Engineer: The target is the flavin-nucleotide-binding protein from Methanobacteriales.
Target sequence: MLNEEMMEVIEKERAYLATATPDGVPNVVPIGFIKPLDNKKVIIADSYMVKSRANLEKNPKVSFVVQDAARYPYQFKGTVEIFKKGEHFDAVVEWVKDVNPLAPKPKAAVVITITEIYSVKVGDKGKKIA
Starting antibody, VH and VL, each numbered sequentially along its own chain: VH: QVQLQHSGGGLEQPGGSLRISCAASGFTSSLYRTSWVRQAPGKGLQWVSTIWGEEDTIHYADSVRGRFTVSRDTSKNMVYLQMNSLRVEDTALYYCVKTEFTRVFWGQGTLVTVSS VL: DIQMTQSPATLSVSPGETVTLSCRASQSVRFDLAWYRHKAGQAPMILVSGASYRQSGAPARFSGSGYGTEFTLTITSLQSEDFAVYYCLQYITFRLTFGQGTKVEVK

Predicted complex (target, then binder):
């Protein structure tokens, strides 16, 4: 699903995550702690989510783009699993603490399984690329 | 405490095979990446391969692709490098390097010598 | 590939001095930058990871800083075991890349 360039982009760039209520009210937040877990999944540390977290508990569908979408013209869509304990959770807790010991402890790890990838490049008309 | 223990190095002839391994203690997760890195005599470090992800995503340097195979046994926290069709230029000290999201761990290295 | 460039190549100093080593990446690696020390005949010793996280076992005299493409390692009050070669590596990509090293030698 994710190719090497996509995984590098997700590692290197800030992402903007879209969530929605079951009846479609959107929310968008910036994400500073995101990494690919493999070629299908990404992991997010949930330190500051409020509305997005409430949305995800009722609607697991998400989309995100990366900060430099002109250079990296990908739109990712997927579904979420939330971990409040276990190895995914422990990993994001350690990660955030290692990077910034003053940051609040994450409330959860949010794992996104990527289901679709689209081009947002000018001229590609939103074509599906995976 | 995290420790990475190597085994399996030695002397082999060109065209031969060796298997080296890296055992991790203090790790319990398959989320981490493990890389093989080597240092030939008088040279800098060279990346060889990386294995990561829940479905074992594997990448190889061009110089070893098709000859080397990485595998792992997550139940034993072991990563293996099967080196086939060995060449003299594969002579090096081989390290496993485990990277977490932030933290990095080095093994002690194991010497592989390929000579006639 | 992300090229890692260290400066200076060699640094001649006396014990007890404070030194700063530099590492530059050709592309942003954010904070996925580690520093290690390597002495001949010994395993590499990790000092700092995540640009600034001093890993367990590394002496407190080592500190790292930086983000993106510019990184430094500072060693305060050099000890005799600190005369060695120091390397940076990036691990933001699956293909690790390494600096060419800075040799810290006694004056």
């Amino acid at each position: 699903m994710l190719n090497e360039e996509m995984m590098e982009v997700i590692e290197k760039e800030r992402a903007y995550l879209a969530t929605a209520t079951p009846d479609g009210v959107p929310n968008v937040v910036p994400i500073g702690f995101i990494k690919p877990l493999d070629n299908k999944k990404v992991i997010i540390a949930d330190s500051y989510m409020v509305k997005s977290r409430a949305n995800l508990e009722k609607n697991p569908k998400v989309s995100f783009v990366v900060q430099d979408a002109a250079r990296y013209p990908y739109q990712f869509k997927g579904t979420v699993e939330i971990f409040k304990k276990g190895e995914h959770f422990d990993a994001v807790v350690e990660w955030v603490k290692d990077v910034n010991p003053l940051a609040p402890k994450p409330k959860a790890a949010v794992v996104i399984t990527i289901t679709e990838i689209y081009s947002v490049k000018v001229g590609d008309k939103g074509k599906k690329i995976a | 405490q995290v420790q990475l223990q190597h085994s399996g190095g030695g002397l082999e002839q060109p065209g031969g095979s060796l298997r080296i391994s890296c055992a991790a203690s203090g790790f319990t997760s398959s989320l981490y990446r493990t890389s093989w890195v080597r240092q030939a005599p008088g040279k800098g470090l060279q990346w060889v391969s990386t294995i990561w992800g829940e479905e074992d995503t594997i990448h190889y340097a061009d110089s070893v692709r098709g000859r080397f195979t990485v595998s792992r046994d997550t139940s034993k926290n072991m990563v293996y490098l099967q080196m086939n069709s060995l060449r003299v230029e594969d002579t090096a000290l081989y390290y496993c390097v485990k990277t977490e999201f932030t933290r990095v761990f080095w093994g002690q290295g194991t010497l592989v010598t390929v000579s006639s | 590939d992300i090229q890692m460039t260290q400066s200076p190549a060699t640094l001649s100093v006396s014990p007890g001095e404070t030194v700063t080593l530099s590492c530059r990446a050709s592309q942003s690696v954010r904070f996925d930058l580690a520093w290690y020390r390597h002495k001949a005949g010994q395993a590499p010793m990790i000092l700092v990871s995540g640009a600034s996280y001093r890993q367990s076992g590394a002496p407190a005299r080592f500190s790292g800083s930086g983000y993106g493409t510019e990184f430094t390692l500072t060693i305060t009050s050099l000890q005799s075991e600190d005369f060695a070669v120091y390397y940076c590596l990036q691990y933001i990509t699956f293909r690790l890349t390494f600096g060419q090293g800075t040799k810290v030698e006694v004056k």
Every structure and binding verdict we discuss comes from computational prediction; nothing here has been measured at the bench.

The first candidate carries R103N in VH and Y53K in VL. VH R103, in CDR-H3, lies against the target's E94 and D98 and forms salt bridges with both. VL Y53, in CDR-L2, rests against D98. Does this double variant outperform the parent sequence at binding?

Analyst: No, the prediction is that it underperforms by a wide margin, so the parent sequence stays. The model finds no dependable placement, which leaves no new contacts to read. A likely reason is that N103 is neutral and gives up the charge pairing with two acids, though the pair of substitutions can't be separated.

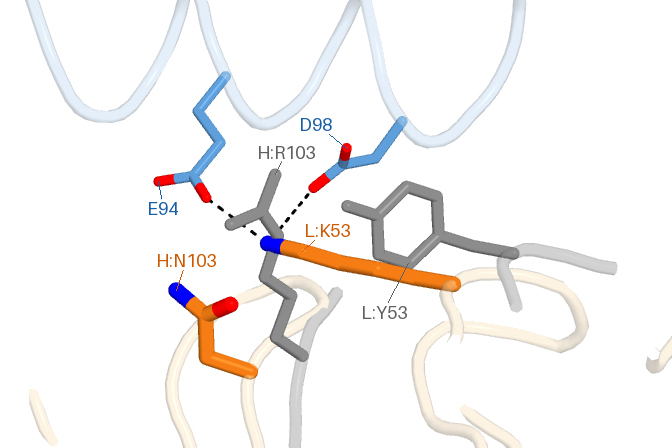
Close-up of VH R103N and VL Y53K near the target's E94 and D98, with old side chains in gray, new ones in orange and target residues in blue. The close-ups each come from a single predicted structure, whose polar contacts are dashed; the text goes by what most predictions agree on, which may be fewer bonds.

Engineer: Next, from the same parent, come L31D and R103Y, both in VH. L31, in CDR-H1, sits against the target's L37, E87 and H88, and R103 holds its salt bridges to E94 and D98. How does this candidate bind compared with the parent?

Analyst: Much more weakly, according to the prediction, and the parent is kept. The modelled complex is too uncertain to assign contacts to D31 or Y103. D31 probably hurts by putting a negative charge near the target's E87, where a greasy side chain had been, but R103Y may share the blame.

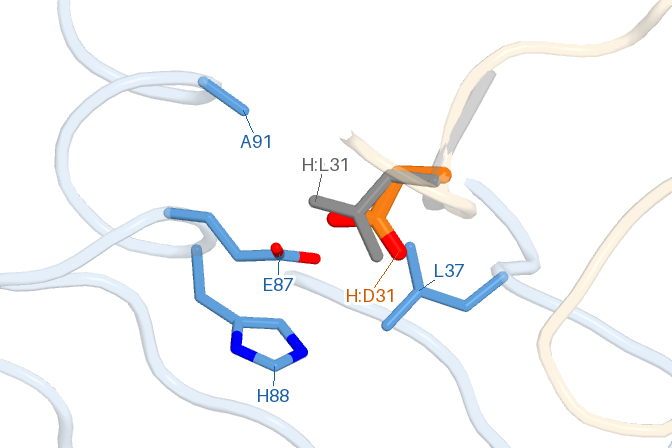
Close-up of VH L31D, laid onto the earlier design's pose, with the target's L37, E87, H88 and A91.

Engineer: Now F101T and T102F, neighbors in CDR-H3 of VH. F101 is packed among the target's K35, L37, I43, A91 and W95, while T102 touches D98. Relative to the parent, is this predicted to be a tighter or a looser binder?

Analyst: Looser, and by a large predicted margin; the parent is unchanged. Neither new side chain can be placed with any confidence. The plausible cause is that threonine is too small and polar to replace phenylalanine's aromatic surface in a largely greasy pocket. T102F was changed alongside it, so its own effect is unknown.

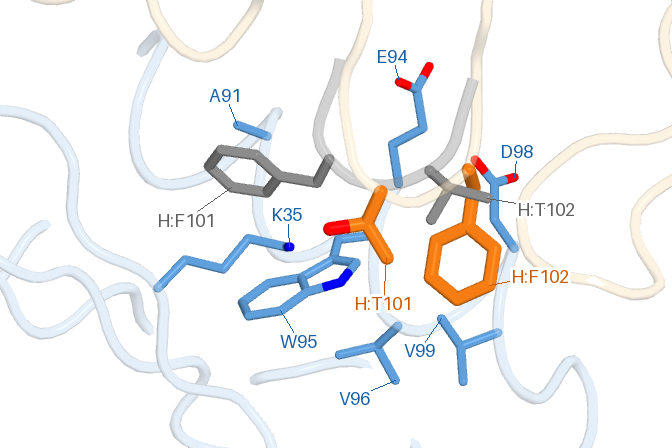
Close-up of VH F101T and T102F, laid onto the earlier design's pose, with target residues including K35, A91, W95 and D98.

Engineer: Two VH positions return with different residues: L31K and R103D. In the parent, L31 still covers L37, E87 and H88 of the target, and R103 still pairs with E94 and D98. After these substitutions, does the antibody bind more or less avidly?

Analyst: Far less avidly, it seems from the prediction, so the parent carries on. The model doesn't commit to a binding arrangement. D103 would set an acid against two acids, and that repulsion is a reasonable explanation, although L31K could also contribute.

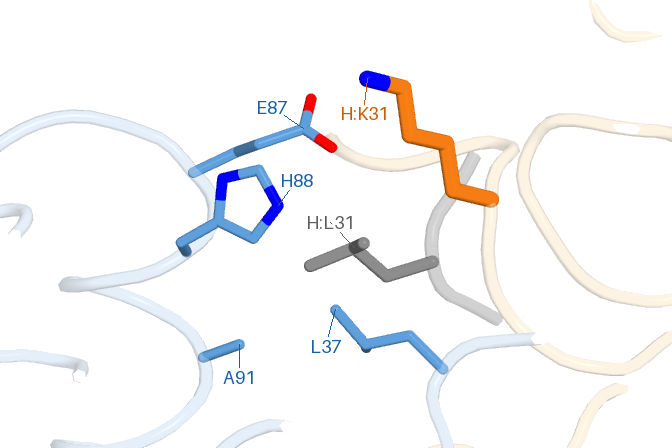
Close-up of VH L31K, laid onto the earlier design's pose, with the target's L37, E87, H88 and A91.

Engineer: The next candidate has S29D in CDR-H1 and G53S in CDR-H2, both in VH. S29 hydrogen-bonds to the target's E87 and rests against it. G53 only grazes L37 and D38. Is the pair predicted to improve, impair or maintain binding?

Analyst: The prediction is that it impairs binding, and severely. The parent sequence remains as it was, and the new residues have no trustworthy contacts. D29 would face E87 with a matching negative charge, which probably disfavors the complex. Whether G53S matters can't be told from this pair.

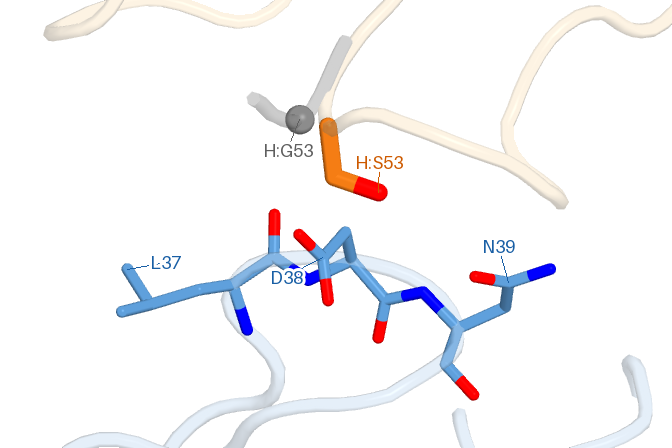
Close-up of VH G53S, laid onto the earlier design's pose, with the target's L37, D38 and N39.

Engineer: This one combines W52M in VH with F31Y and I92L in VL. W52, in CDR-H2, lies over the target's M7, P36, L37 and D38. F31, in CDR-L1, touches V99, and I92, in CDR-L3, touches E11 and K12. Does the triple variant outperform the parent?

Analyst: Yes, it is predicted to outperform, and it becomes the new parent sequence. M52 keeps M7 and D38 but gives up P36 and L37. Y31 and L92 keep their predecessors' contacts. Nearby, the backbone of VH G53 now hydrogen-bonds with that of L37, and VH T57 gains contact with D38 and a hydrogen bond to the backbone of N39. Perhaps the slimmer methionine lets this loop settle closer, but the three substitutions were never separated.

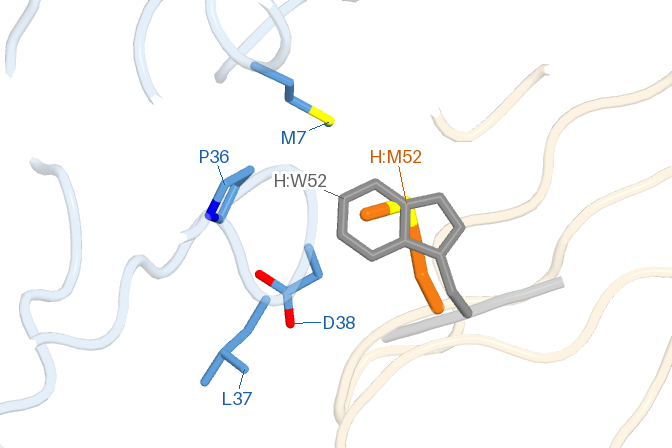
Close-up of VH W52M with the target's M7, P36, L37 and D38.

Engineer: On that new parent, the candidate has G53Q in VH, with R30Y and Y91K in VL. G53 makes its backbone hydrogen bond with L37. R30, in CDR-L1, hydrogen-bonds to the backbone of the target's E11 and lies along K12. Y91, in CDR-L3, has no lasting contact. How does the variant bind by comparison?

Analyst: Far more weakly, by prediction, and the parent stays. The interface can't be modelled reliably. Glutamine adds a long side chain where glycine has none, which may crowd the close backbone contact at L37. R30Y and Y91K remain possible causes too.

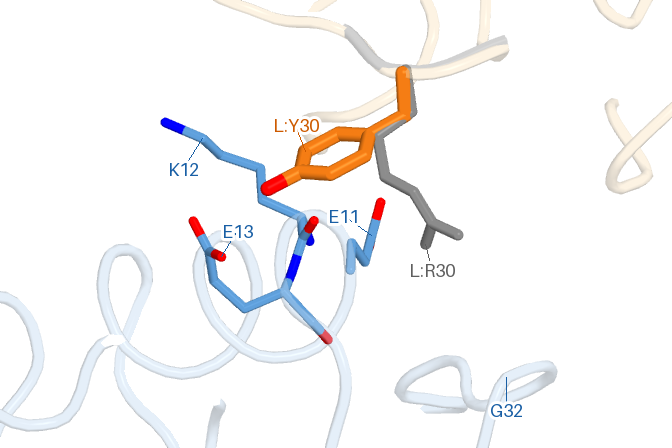
Close-up of VL R30Y, laid onto the earlier design's pose, with the target's E11, K12, E13 and G32.

Engineer: Consider T28P and G53Y, both in VH. T28, in CDR-H1, hydrogen-bonds to the target's E94, and G53 keeps its backbone bond with L37. Is this predicted to be a tighter or a looser binder than the parent?

Analyst: Looser, with a large predicted drop, so nothing is carried forward. No stable docking emerges for either new residue. Proline's side chain can't form the hydrogen bond that threonine can, which may be part of the loss. Tyrosine at position 53 is equally suspect.

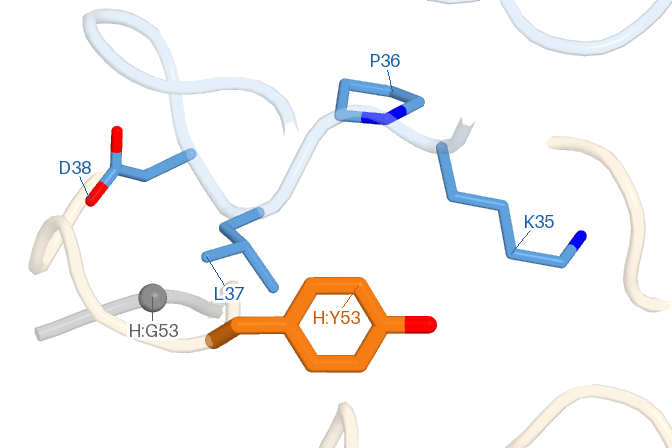
Close-up of VH G53Y, laid onto the earlier design's pose, with the target's K35, P36, L37 and D38.

Engineer: Next are M52I in VH, and Y53K and F94P in VL. M52 contacts M7 and D38, and Y53 contacts D98. F94, in CDR-L3, lies against the target's E4 and M7. After these substitutions, is binding more or less avid?

Analyst: Much less avid, it seems from the model, and the parent holds. Contacts for the three new residues can't be trusted. Losing F94's aromatic ring beside M7 offers one plausible reason. The result doesn't show whether I52 or K53 is harmful alone.

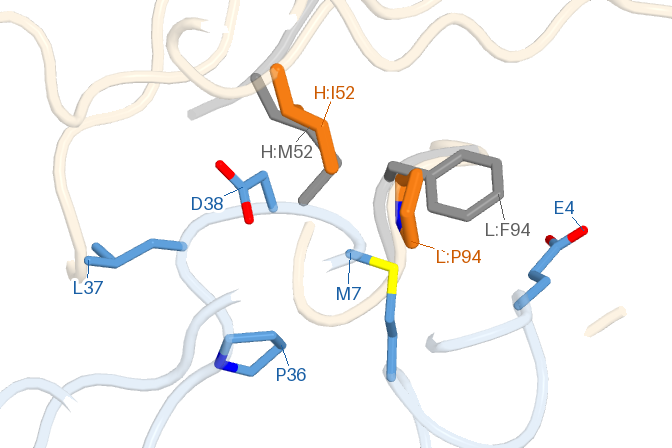
Close-up of VH M52I and VL F94P with the target's E4, M7, P36, L37 and D38.

Engineer: Here S30I and E54D in VH join Q27R in VL. S30 hydrogen-bonds to the target's E87 through both backbone and side chain. E54 has a backbone hydrogen bond to D38, a salt bridge with K41 and a hydrogen bond to H88. VL Q27 hydrogen-bonds to K12. Is this predicted to improve, impair or maintain binding?

Analyst: The prediction is that it impairs binding, heavily, and the parent is retained. The model doesn't converge on a usable interface. Isoleucine can't replace the hydrogen bond from serine's side chain, a possible cause. Q27R also brings a positive charge toward K12, so the blame stays shared.

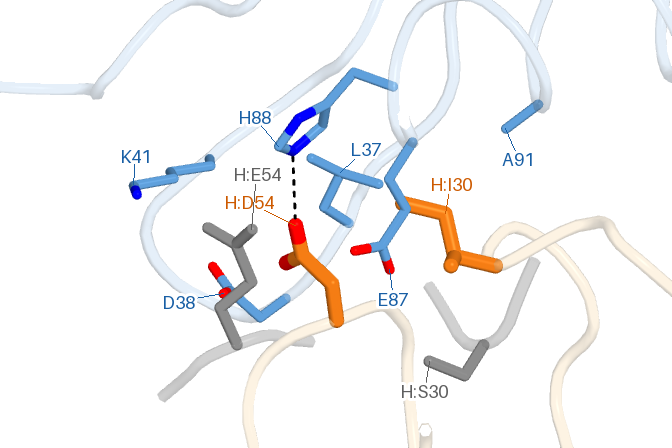
Close-up of VH S30I and E54D with the target's L37, D38, K41, E87, H88 and A91.

Engineer: The candidate now is T57N in VH with R30K and F94N in VL. T57 touches the target's D38 and N39 and hydrogen-bonds to N39, including its backbone. R30 reaches the backbone of E11 and lies along K12, while F94 covers E4 and M7. Does it outperform the parent?

Analyst: No, it is predicted to fall far short, and the parent is unchanged. The new side chains have no settled positions to describe. Asparagine at VL 94 is polar and lacks the ring that rested on M7, which may explain some of the damage. R30K preserves the charge, yet its separate effect is unknown.

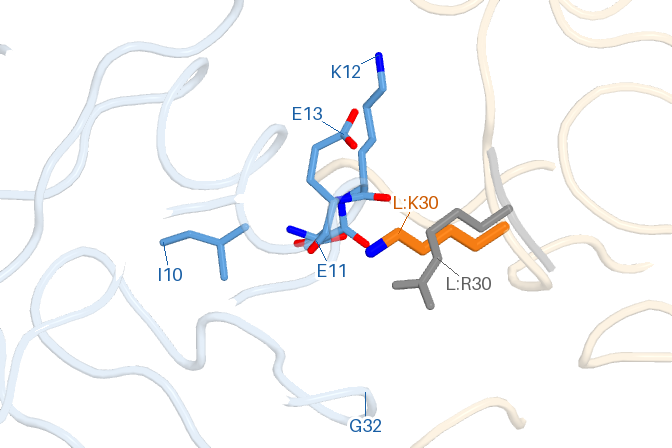
Close-up of VL R30K, laid onto the earlier design's pose, with the target's I10, E11, K12, E13 and G32.

Engineer: Take M52F and R103K in VH with R30S in VL. M52 rests on M7 and D38, R103 pairs with E94 and D98, and R30 bonds to the backbone of E11 beside K12. How does this variant compare in binding?

Analyst: It is predicted to bind much more weakly, leaving the parent in place. Again the computed complex is unreliable. Serine is probably too short to recover R30's reach. K103 keeps the positive charge, so charge loss there is not the explanation, and the contacts don't say which substitution does most harm.

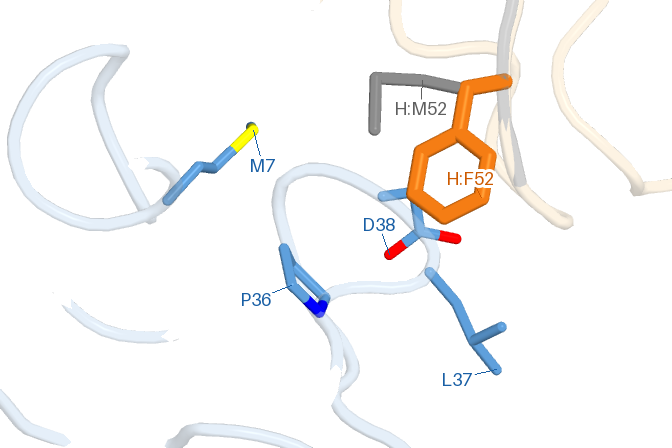
Close-up of VH M52F, laid onto the earlier design's pose, with the target's M7, P36, L37 and D38.

Engineer: Two smaller changes follow: T102V in VH and Y53F in VL. Both original residues touch the target's D98. Relative to the parent, is the predicted binding tighter or looser?

Analyst: Looser, again by a large predicted margin, and the parent remains. No contacts can be assigned with confidence. Both substitutions remove a hydroxyl group close to charged D98, so reduced polarity may contribute. Still, so large a drop from such modest changes isn't well explained by the contacts.

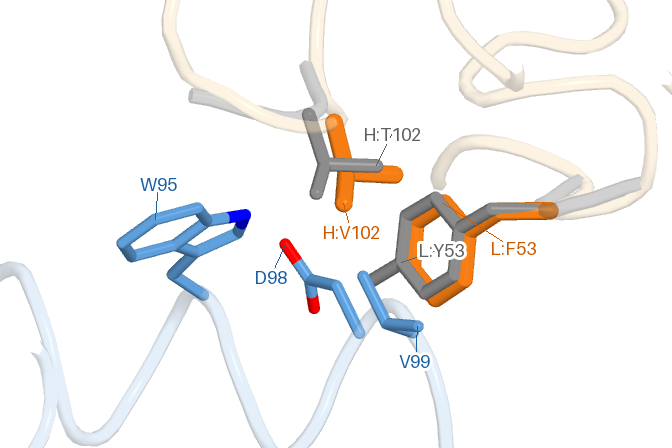
Close-up of VH T102V and VL Y53F, laid onto the earlier design's pose, with the target's W95, D98 and V99.

Engineer: This candidate has E54S in VH and Y53K in VL. E54 makes its backbone bond to D38, its salt bridge with K41 and its hydrogen bond to H88. Y53 rests on D98. Does the antibody bind more or less avidly?

Analyst: More avidly, the prediction suggests, and this becomes the parent sequence. S54 has only a faint contact with D38, so E54's bonds are gone. K53 still lies against D98 and adds a salt bridge to it; that pairing of opposite charges is the likeliest benefit. VH R33 also settles against K35 despite their like charges, and VH T102 hydrogen-bonds to D98, while F101 loses L37. The two substitutions weren't tested apart.

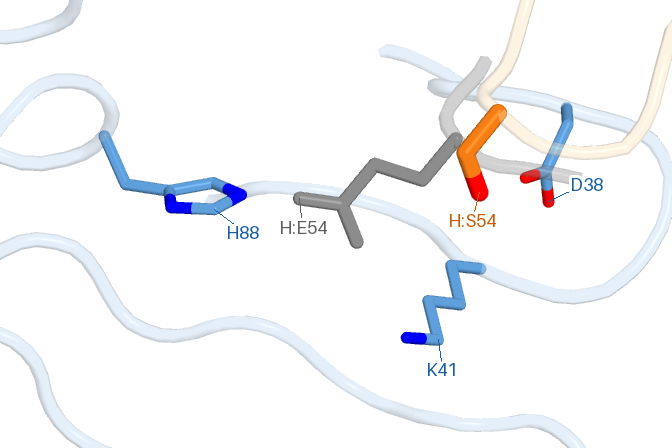
Close-up of VH E54S with the target's D38, K41 and H88.

Engineer: Building on that, E100I in VH is paired with Y91P in VL. E100, in CDR-H3, just brushes the target's A91, and Y91, in CDR-L3, has only slight contact with K35. Is the pair predicted to improve, impair or maintain binding?

Analyst: The prediction is an improvement in binding, and the pair is carried into the new parent. I100 still only brushes A91, while P91 gains a backbone hydrogen bond to K35. Some contacts disappear: L31 with E87, T102's hydrogen bond to D98, and R103's packing against E94. Removing E100's negative charge near the acidic E94 may help, but the contacts don't settle which substitution matters.

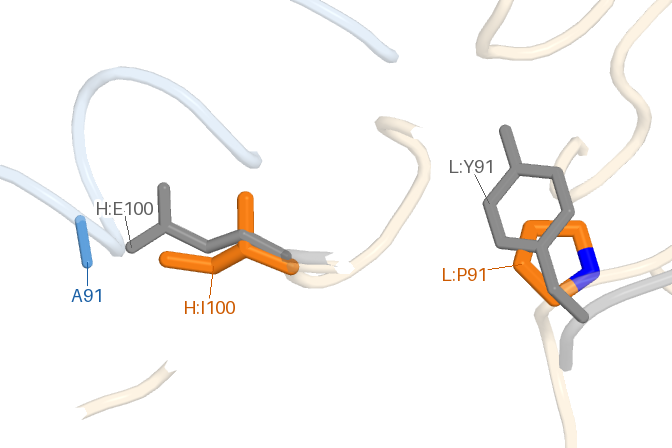
Close-up of VH E100I and VL Y91P with the target's A91.

Engineer: Next come S54E and D56S in VH, with L92I in VL. S54 has that faint contact with D38, and D56, also in CDR-H2, has no steady one. L92 lies against E11 and K12 and has a backbone hydrogen bond to K35. Does this candidate outperform the parent?

Analyst: No, the two are predicted to perform about alike, so the parent is kept. E54 makes only slight contact with D38 and K41, and S56 none that lasts. I92 keeps K12 and the K35 bond but loses E11. VL Q27 regains its bond to K12, while VH L31 loses L37. These small gains and losses may simply offset one another.

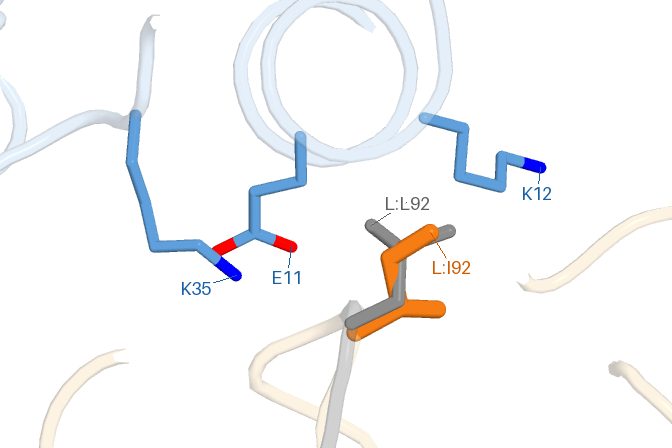
Close-up of VL L92I with the target's E11, K12 and K35.

Engineer: Which sequence stands as the overall best, and what does it contain?

Analyst: It is the parent just used, predicted to bind far better than the starting antibody. It carries W52M, E54S and E100I in VH, and F31Y, Y53K, Y91P and I92L in VL.
Final design, VH and VL: VH: QVQLQHSGGGLEQPGGSLRISCAASGFTSSLYRTSWVRQAPGKGLQWVSTIMGSEDTIHYADSVRGRFTVSRDTSKNMVYLQMNSLRVEDTALYYCVKTIFTRVFWGQGTLVTVSS VL: DIQMTQSPATLSVSPGETVTLSCRASQSVRYDLAWYRHKAGQAPMILVSGASKRQSGAPARFSGSGYGTEFTLTITSLQSEDFAVYYCLQPLTFRLTFGQGTKVEVK

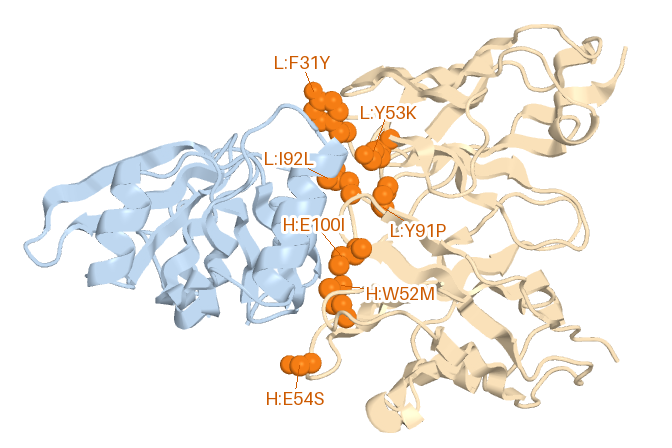
The whole final complex, with the target in pale blue, the binder in pale orange, and side chains that differ from the start as orange spheres.

Engineer: What does this target want from a binder?

Analyst: The predictions favor matching its charges and filling its greasy patches. In VH, R103 faces the acidic pair E94 and D98; candidates with N, Y, D or K there are all predicted to fail, always alongside other substitutions, so arginine is the safest choice. R33 pairs with the target's E11, VL D32 with K35, and VH E55 with K40, though none of these three was varied.

Engineer: And the greasy and close-fitting positions?

Analyst: VH F101 appears to want a large aromatic side chain against I43, A91 and W95, and VL F94 appears to want one near M7. VH L31 favors a greasy residue over a charged one. At VH 52, methionine is the preferred choice: W belongs to the weaker start, and I and F appear only in failing combinations. Glycine is best kept at VH 53, since S, Q and Y all accompany large predicted losses. VL R30 is also best left alone, as Y, K and S appear only in failing combinations.

Engineer: Where is there freedom, and what should be avoided?

Analyst: VH 54 seems to tolerate serine or glutamate, and VL 92 leucine or isoleucine. VL K53 is context-dependent: it appears in two predicted failures and one predicted success, and its salt bridge to D98 isn't a prominent contact in the final model. The predictions favor avoiding acids beside E87, E94 or D98, and avoiding small or polar replacements for the buried aromatics. Because substitutions were always combined, these are leanings of the predictions, not isolated effects.